A histidine on a helix of HmoA, a heme-degrading monooxygenase from Paracoccaceae, stood out in this site because it met both the framework and the CDR3 loop of the starting nanobody.

Target sequence: MYLTINRFRIKPGQEDTFEAIWTGRDSQLPKIKGFASFHLMRGESTAAHTIYLSHTMWHSREDFEAWTKSEAFRASHRGAGAHGDIYLGPPVLETYASVQTITA

Starting binder: QLQLVETGGGLVKPGGSLRLSCVVSGFTSNIFFMAWVRQAPGKELEWVSTINLNSGFPYYEDSVRGRFTISTDNAKNTLYLQMSSLKPEDTAVYYCARESILIRLDESLFVPWGQGTQVTVSS

This is the structural model for those sequences.
């Protein structure tokens, strides 16, 4: 298993705006080869920010890398938005390989 | 803090060439993608090209494919855009940017971006 995380630092008071951007859209993600699961996770809010994670599980690192090279992914860039003023900085991409997996 | 400085713009005739440079400084950990974007007067921001910093794999918007080449020199922390066969439609302010892919949304954020460099293609 391979985990990819976008980490977002959201300005205080912009939490509903951020969540609406993500929850109001359909996704092609379930159709992507090697996709396993997606969760948008909200952390505890502080006076300085709220942290969110886009938590995406892939069956393998190779599946994630293949997706980043796909024409379907790159075709969506033609409509990509400018930087948003709801963020306290650029989202950070983090990647992890599983060393143990336990399921119910 | 990530800082980006674009240079290399100018006035060129149609069919001409320019090489844009972007010097990258500041905090750079966990950067996977860098991009060139552009904005013509009165127009929205347009994505031009992206490079994967780990693999070197390049991506191009259809209208520039075959004319523009994105590259990096990691020893100099510099991103390049080699532009050839320039057209009046390529006239814009060009920015280099960190690209953050938004996997669920099939989108990217281009944040931060530099001050830009003007490219003018005119007879």
């Amino acid at each position: 298993m391979y985990l990819t995380i976008n980490r977002f630092r959201i300005k205080p008071g912009q939490e509903d705006t951020f969540e609406a951007i993500w929850t109001g859209r359909d996704s092609q993600l379930p159709k992507i080869k090697g996709f396993a699961s997606f969760h948008l996770m909200r952390g505890e809010s502080t006076a300085a920010h709220t942290i969110y994670l886009s938590h995406t599980m892939w069956h393998s690192r190779e599946d994630f890398e293949a997706w980043t090279k796909s024409e379907a992914f790159r075709a969506s860039h033609r409509g990509a938005g400018a930087h948003g003023d709801i963020y306290l900085g650029p989202p950070v991409l983090e990647t992890y390989a599983s060393v143990q997996t336990i399921t119910a | 803090q990530l800082q980006l400085v674009e240079t290399g713009g100018g006035l060129v005739k149609p069919g001409g060439s320019l090489r844009l440079s972007c010097v990258v400084s500041g905090f750079t950990s966990n950067i996977f993608f860098m991009a060139w974007v552009r904005q013509a007067p009165g127009k929205e921001l347009e994505w031009v090209s992206t490079i994967n910093l780990n693999s070197g794999f390049p991506y191009y918007e259809d209208s520039v494919r075959g004319r523009f080449t994105i590259s990096t020199d990691n020893a100099k922390n510099t991103l390049y855009l080699q532009m050839s066969s320039l057209k009046p439609e390529d006239t814009a302010v060009y920015y280099c940017a960190r690209e953050s892919i938004l996997i669920r949304l099939d989108e990217s954020l281009f944040v931060p971006w530099g001050q830009g460099t003007q490219v003018t293609v005119s007879s």

That histidine was the target's H77. Each step below made one or two swaps in the binder and was compared with the reference, meaning the best design so far. All structures and effects on binding were computed, and none was measured.

## Step 1: L105->G

L105->G was flagged as probably looser in predicted binding than the reference. The CDR3 leucine had rested against target I21 and W22, and the variant could not be placed confidently. Glycine probably left that hydrophobic patch uncovered.

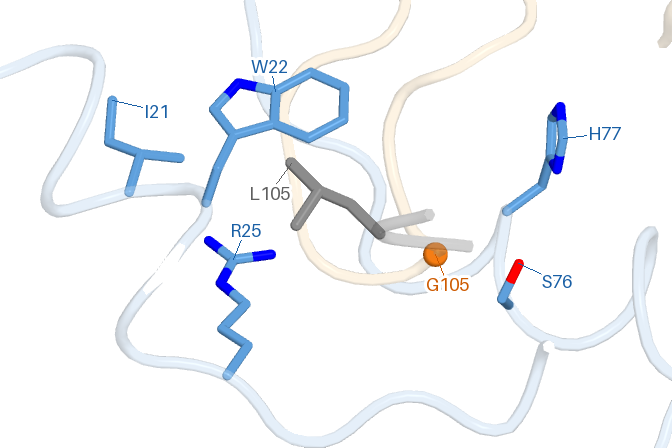
L105->G laid onto the earlier pose, with the old side chain gray, the new residue orange and target I21, W22 and R25 blue. In every panel, a dashed line is a polar contact in that particular model; the text counts only contacts that most of the models share.

## Step 2: I101->Y

With I101->Y, the target was predicted to be held more weakly. In CDR3, I101 had nestled against target W67 and F73 while its backbone hydrogen-bonded to target N6. Tyrosine gave no reliable pose, perhaps being too large to fit beside those rings.

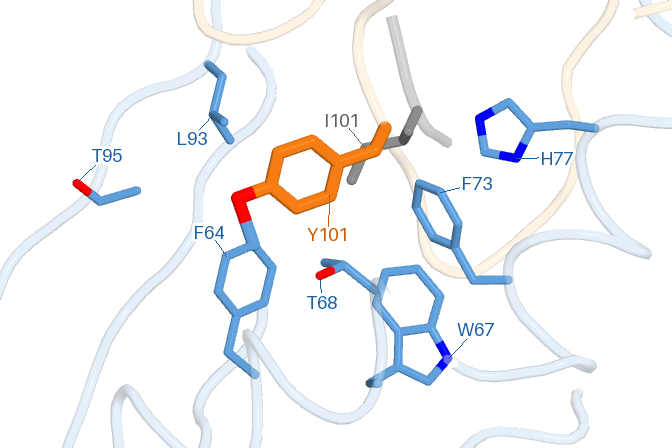
I101->Y among target F64, W67, F73 and H77.

## Step 3: F33->Q and S100->W

Carrying F33->Q and S100->W, the binder was expected to attach less firmly. F33 in CDR1 had touched target T68, and S100 in CDR3 had hydrogen-bonded to the backbone of target P91. The variant's placement was uncertain, and this step alone could not separate the swaps.

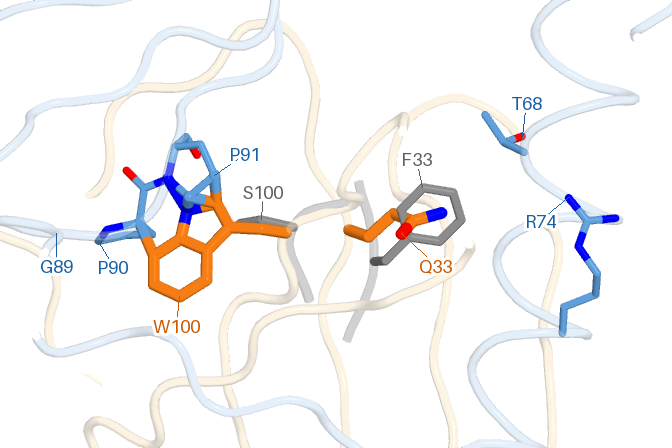
F33->Q and S100->W with target T68, R74, P90 and P91.

## Step 4: T50->W and I103->S

With T50->W and I103->S included, the binder was predicted to underperform the reference. T50 in CDR2 had made no steady contact, while I103 in CDR3 had lain against target L29 and W67. No dependable complex emerged, and either added bulk or lost hydrophobic packing could have been responsible.

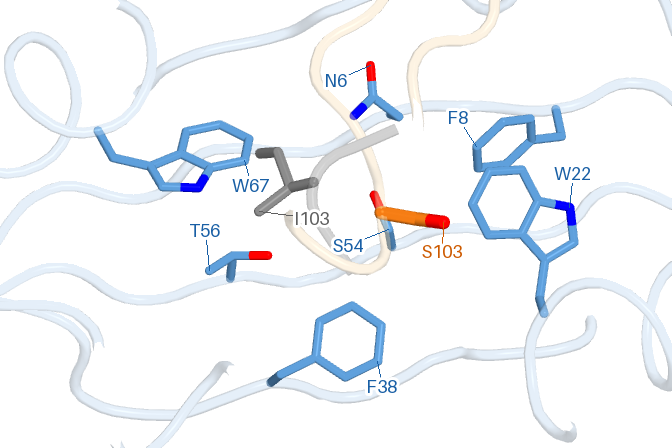
I103->S near target N6, F38, T56 and W67.

## Step 5: R98->Y

R98->Y was flagged as probably indistinguishable from the reference in predicted binding, and was not kept. At this CDR3 position, tyrosine still leaned on target P90, but both it and binder S100 went without their hydrogen bonds to the target's P91 backbone. New packing of binder L2 on target P90 and binder D106 on target Q28 may have compensated.

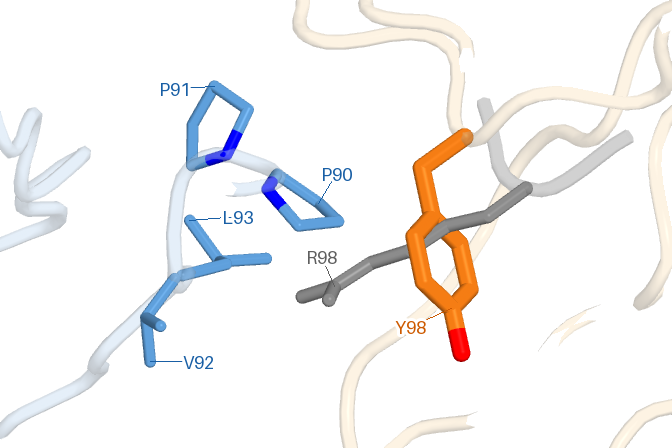
R98->Y beside target P90, P91, V92 and L93.

## Step 6: S100->W

With S100->W alone, the modelled hold on the target weakened. Serine had fitted closely against target P91, whereas tryptophan left the binder without a convincing position, plausibly through crowding. This swap could therefore account for step 3, leaving the effect of F33->Q unknown.

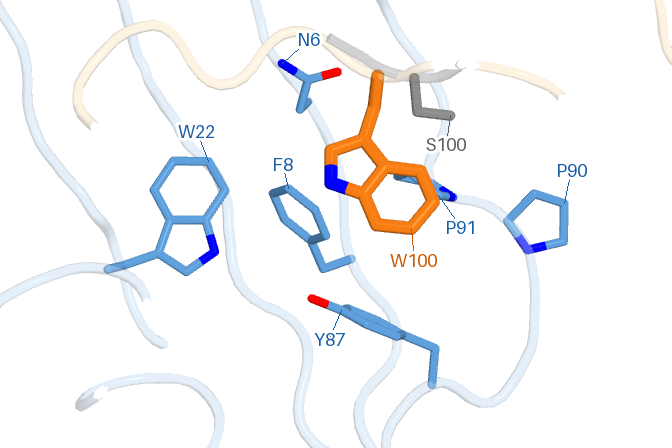
S100->W with target F8, Y87, P90 and P91.

## Step 7: R104->E

Carrying R104->E, the binder was predicted to attach less firmly. The CDR3 arginine had hydrogen-bonded to the backbones of target W22 and R25 and lain along target W22, S27 and F38. The variant had no trustworthy pose. A carboxylate may have been unwelcome among backbone carbonyls and aromatic rings.

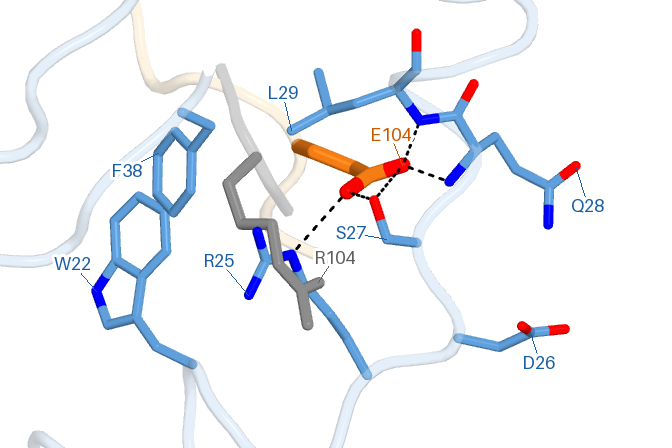
R104->E among target W22, R25, D26, S27 and F38.

## Step 8: L109->G and P112->Y

As long as L109->G and P112->Y were included, the binder was expected to trail the reference. In CDR3, L109 had covered target Y87 and P91, and P112 had met target P90. Either swap might have spoiled the fit to this target loop, but the pose was too uncertain to tell.

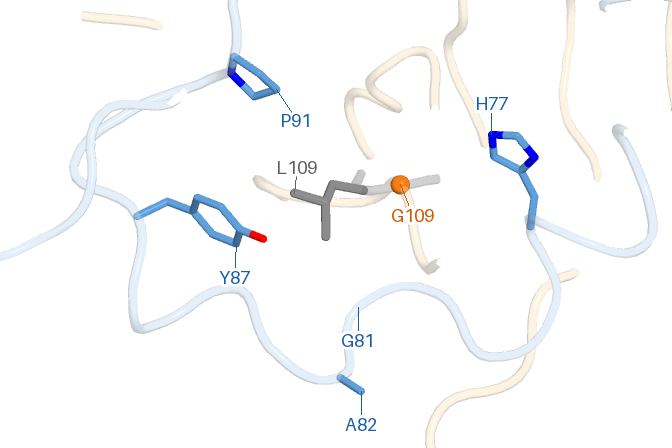
L109->G near target A82, Y87 and P91.

## Step 9: D106->Y

D106->Y was flagged as a probable loosening of the modelled complex. The CDR3 aspartate had only grazed target Q28 and S76, and the variant could not be positioned reliably. Such faint contacts did not explain the loss.

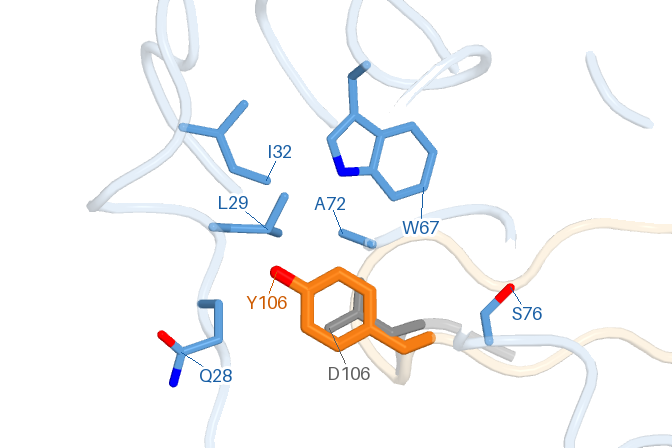
D106->Y with target Q28, L29, W67 and S76.

## Step 10: T50->E

Were T50->E adopted, the prediction was a weaker hold on the target. Threonine had no stable target contact to lose, and glutamate yielded no clear binding geometry. A longer, charged side chain may have been hard to accommodate at this CDR2 position.

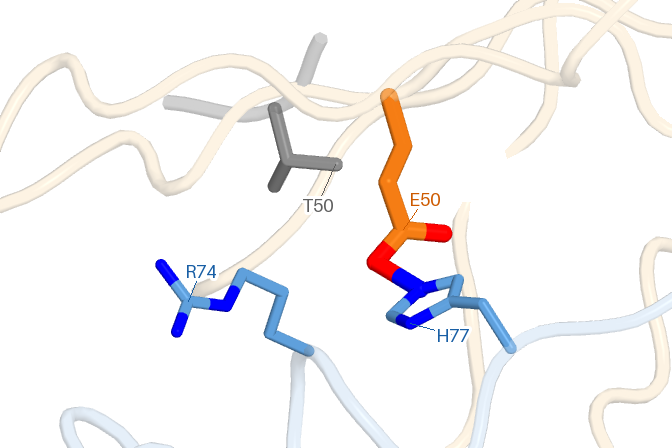
T50->E near target R74 and H77.

## Step 11: I101->Q and F110->Y

Carrying I101->Q and F110->Y in CDR3, the binder was computed to attach less firmly. I101 had faced target W67 and F73, and F110 had touched target A80. A polar amide beside those rings was a plausible cost, but the unsettled pose and paired swaps left that unproven.

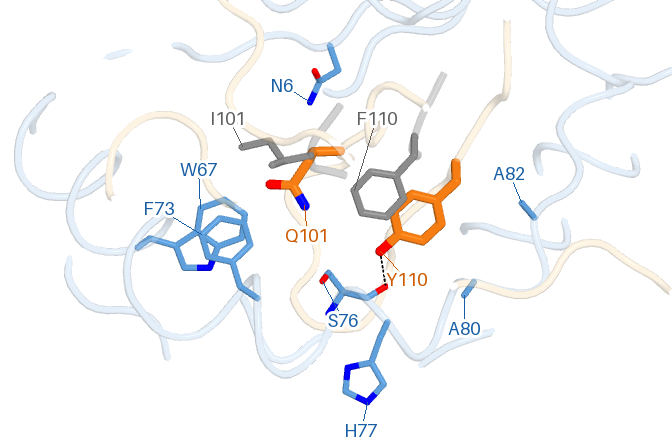
I101->Q and F110->Y with target W67, F73, H77 and A80.

## Step 12: V111->Y

With V111->Y included, the binder was predicted to outbind the reference, until then still the starting design, and the swap was kept. The CDR3 valine had reached only target P90, while tyrosine spanned target G89 and P90. Its flat ring probably suited the exposed surface of glycine and proline. Binder R104 also gained a backbone hydrogen bond to target S27.

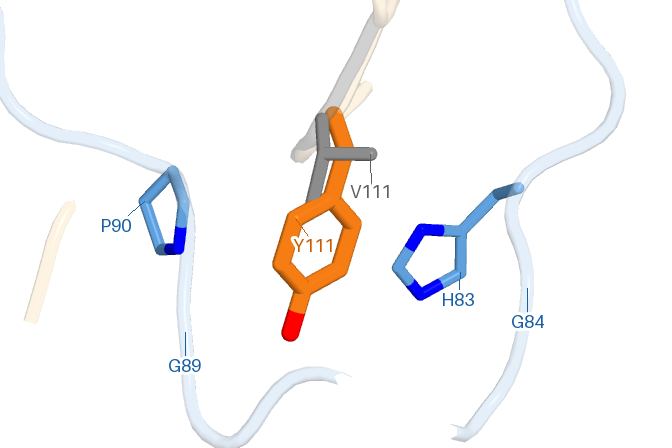
V111->Y beside target G84, G89 and P90.

## Step 13: R104->G

R104->G was flagged as probably tighter in predicted binding, and joined the reference. Arginine's contacts with target W22, R25, S27 and F38 gave way to a hydrogen bond from the glycine backbone to target R25, and binder E107 lost its salt bridge to that residue. Binder W47 shifted from target H77 to R74, binder E99 paired with target R74, and binder I101 reached target H77.

Losing so much side chain was not an obvious benefit. Glycine may have let CDR3 settle differently without the charge that glutamate had brought.

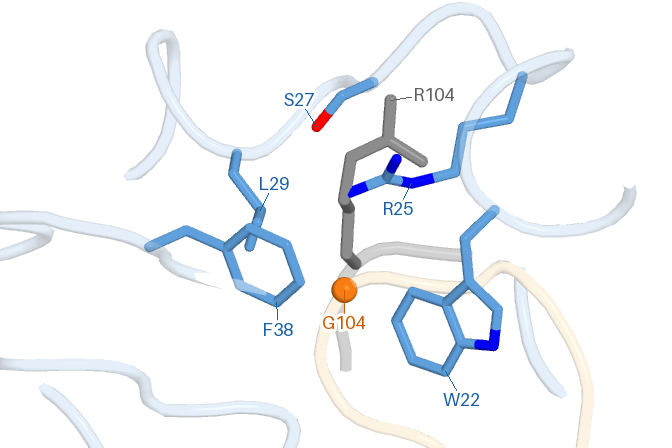
R104->G with target W22, R25, S27 and F38.

## Step 14: E99->V

With E99->V, the target was predicted to be held more tightly, and the swap was carried forward. The CDR3 glutamate's salt bridge to target R74 disappeared, and valine merely brushed target H77. However, binder W47 and T50 now closed against that histidine, with T50 hydrogen-bonding to it. This rearrangement may have outweighed the packing lost between binder F32 and target T95, and between binder I103 and target T4 and F64.

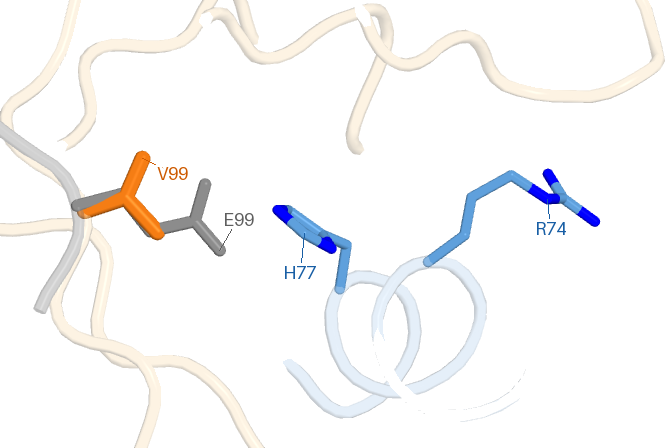
E99->V near target R74 and H77.

## Step 15: S100->D

Carrying S100->D, the binder was expected to attach far less firmly. Aspartate still touched target P91 but lost serine's hydrogen bond to its backbone, and binder L102 lost contact with the same proline. That bond had gone without net cost in step 5, so a negative charge near the backbone carbonyl seemed the likelier cause.

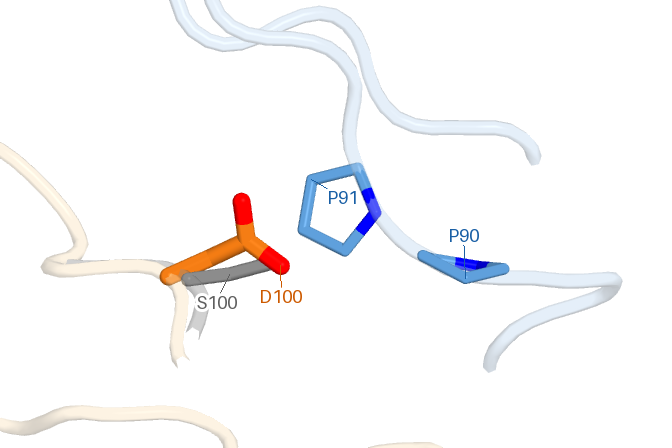
S100->D beside target P90 and P91.

## Step 16: F110->Y

With F110->Y included, the binder was predicted to track the reference closely, and phenylalanine stayed. Packing against target H77 and A80 was exchanged for a hydrogen bond to the H77 backbone, while binder E61 lost a salt bridge to target R78. This even result pointed to I101->Q as the liability in step 11, although the reference had since changed.

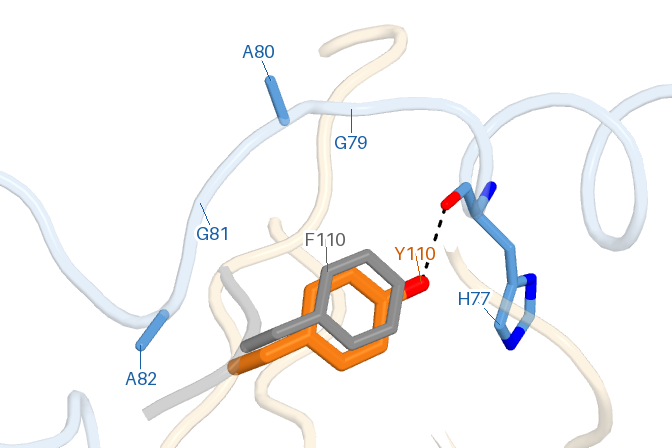
F110->Y with target H77, G79 and A80.

## Step 17: I103->V and S108->A

I103->V with S108->A was flagged as probably level with the reference in modelled binding, and the pair was set aside. V103 kept target W67, traded target T56 for W58 and lost a backbone hydrogen bond to target N6. A108, also in CDR3, touched target H77, but of serine's hydrogen bonds to target S76, G79 and G81 it retained only the backbone link to S76. Binder P112 gained target P90 as binder L102 lost target P91, so gains and losses may have cancelled.

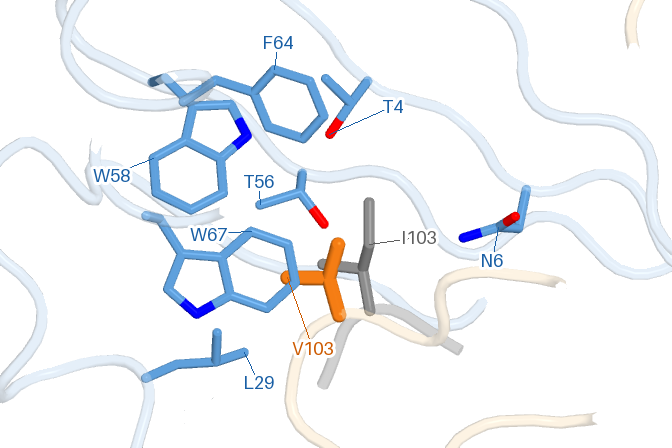
I103->V among target N6, T56, W58 and W67.

## Step 18: S108->N

Were S108->N adopted, the expected hold on the target was about equally tight, so the reference stood. Asparagine hydrogen-bonded to target S76 and H77 in place of serine's links to target S76, G79 and G81, apparently a fair exchange. Binder I101 moved from target H77 to L93, and binder I103 picked up target T4.

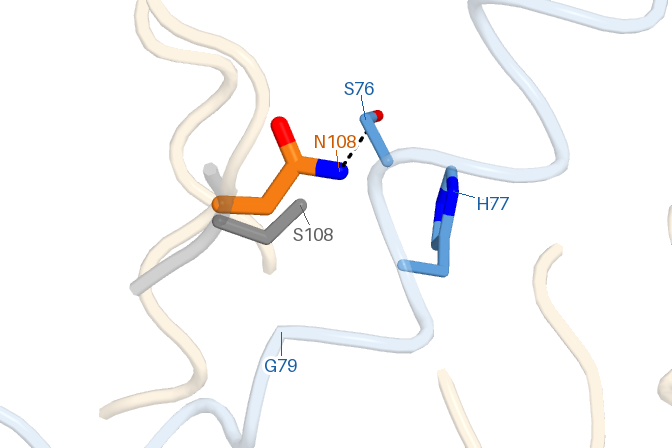
S108->N beside target S76, H77 and G79.

## Step 19: I101->V and S108->A

Carrying I101->V and S108->A, the binder was predicted to attach more firmly, and both swaps were kept. V101 preserved the backbone hydrogen bond to target N6 and sat against target W67 and F73, where isoleucine had met F73 and H77. A108 kept only the backbone link to target S76. Binder P112 gained target P90, while binder L102 lost target P91 and binder I103 lost its bond to target N6.

The smaller valine may have fitted the aromatic patch better, but neither swap was tested alone.

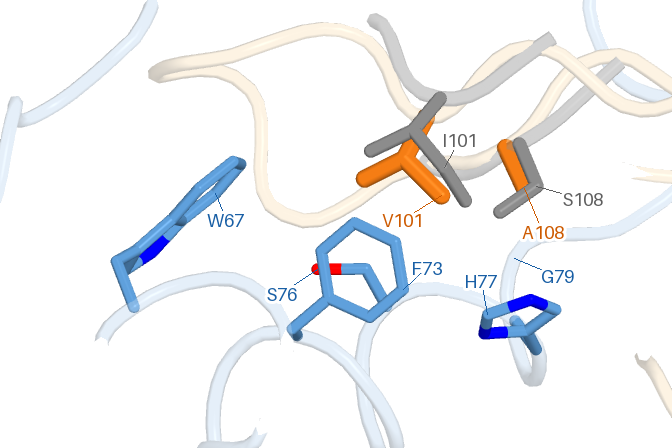
I101->V and S108->A with target W67, F73, S76 and H77.

## What the predictions favored

The best design combined E99->V, I101->V, R104->G, S108->A and V111->Y, all in CDR3. It ranked far above the start in predicted binding, with a moderately confident interface.

Final binder: QLQLVETGGGLVKPGGSLRLSCVVSGFTSNIFFMAWVRQAPGKELEWVSTINLNSGFPYYEDSVRGRFTISTDNAKNTLYLQMSSLKPEDTAVYYCARVSVLIGLDEALFYPWGQGTQVTVSS

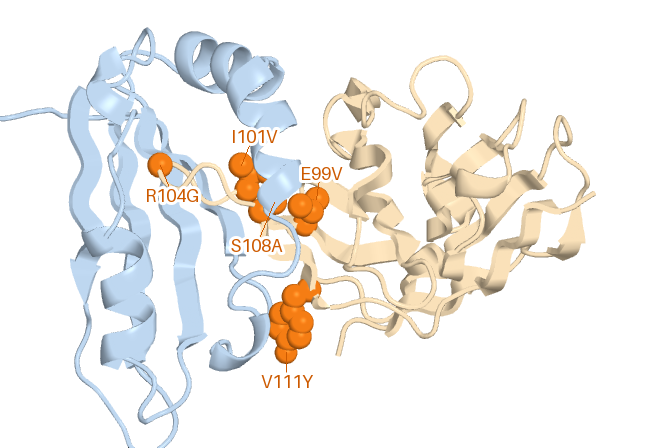
The whole final complex, with the target pale blue, the binder pale orange and side chains that differ from the start as orange spheres.

The predictions favored a largely hydrophobic CDR3. Binder V101 and I103 supplied compact aliphatic groups against target W67, binder L102 met target F8, and binder L105 covered target I21 and W22. The target loop from Y87 to P91 suited a small, neutral S100, a hydrophobic L109 and an aromatic Y111 on the binder. Binder W47, T50 and F110 surrounded target H77, while framework D62 paired with target R74 and R78.

Binder position 99 did better with valine than glutamate, and 104 with glycine than arginine, while 98, 108 and 110 tolerated the alternatives tried. The predictions argued against large aromatics at binder positions 100, 101 and 106, against stripping the side chain from 105, and against acids at 50, 104 and especially 100.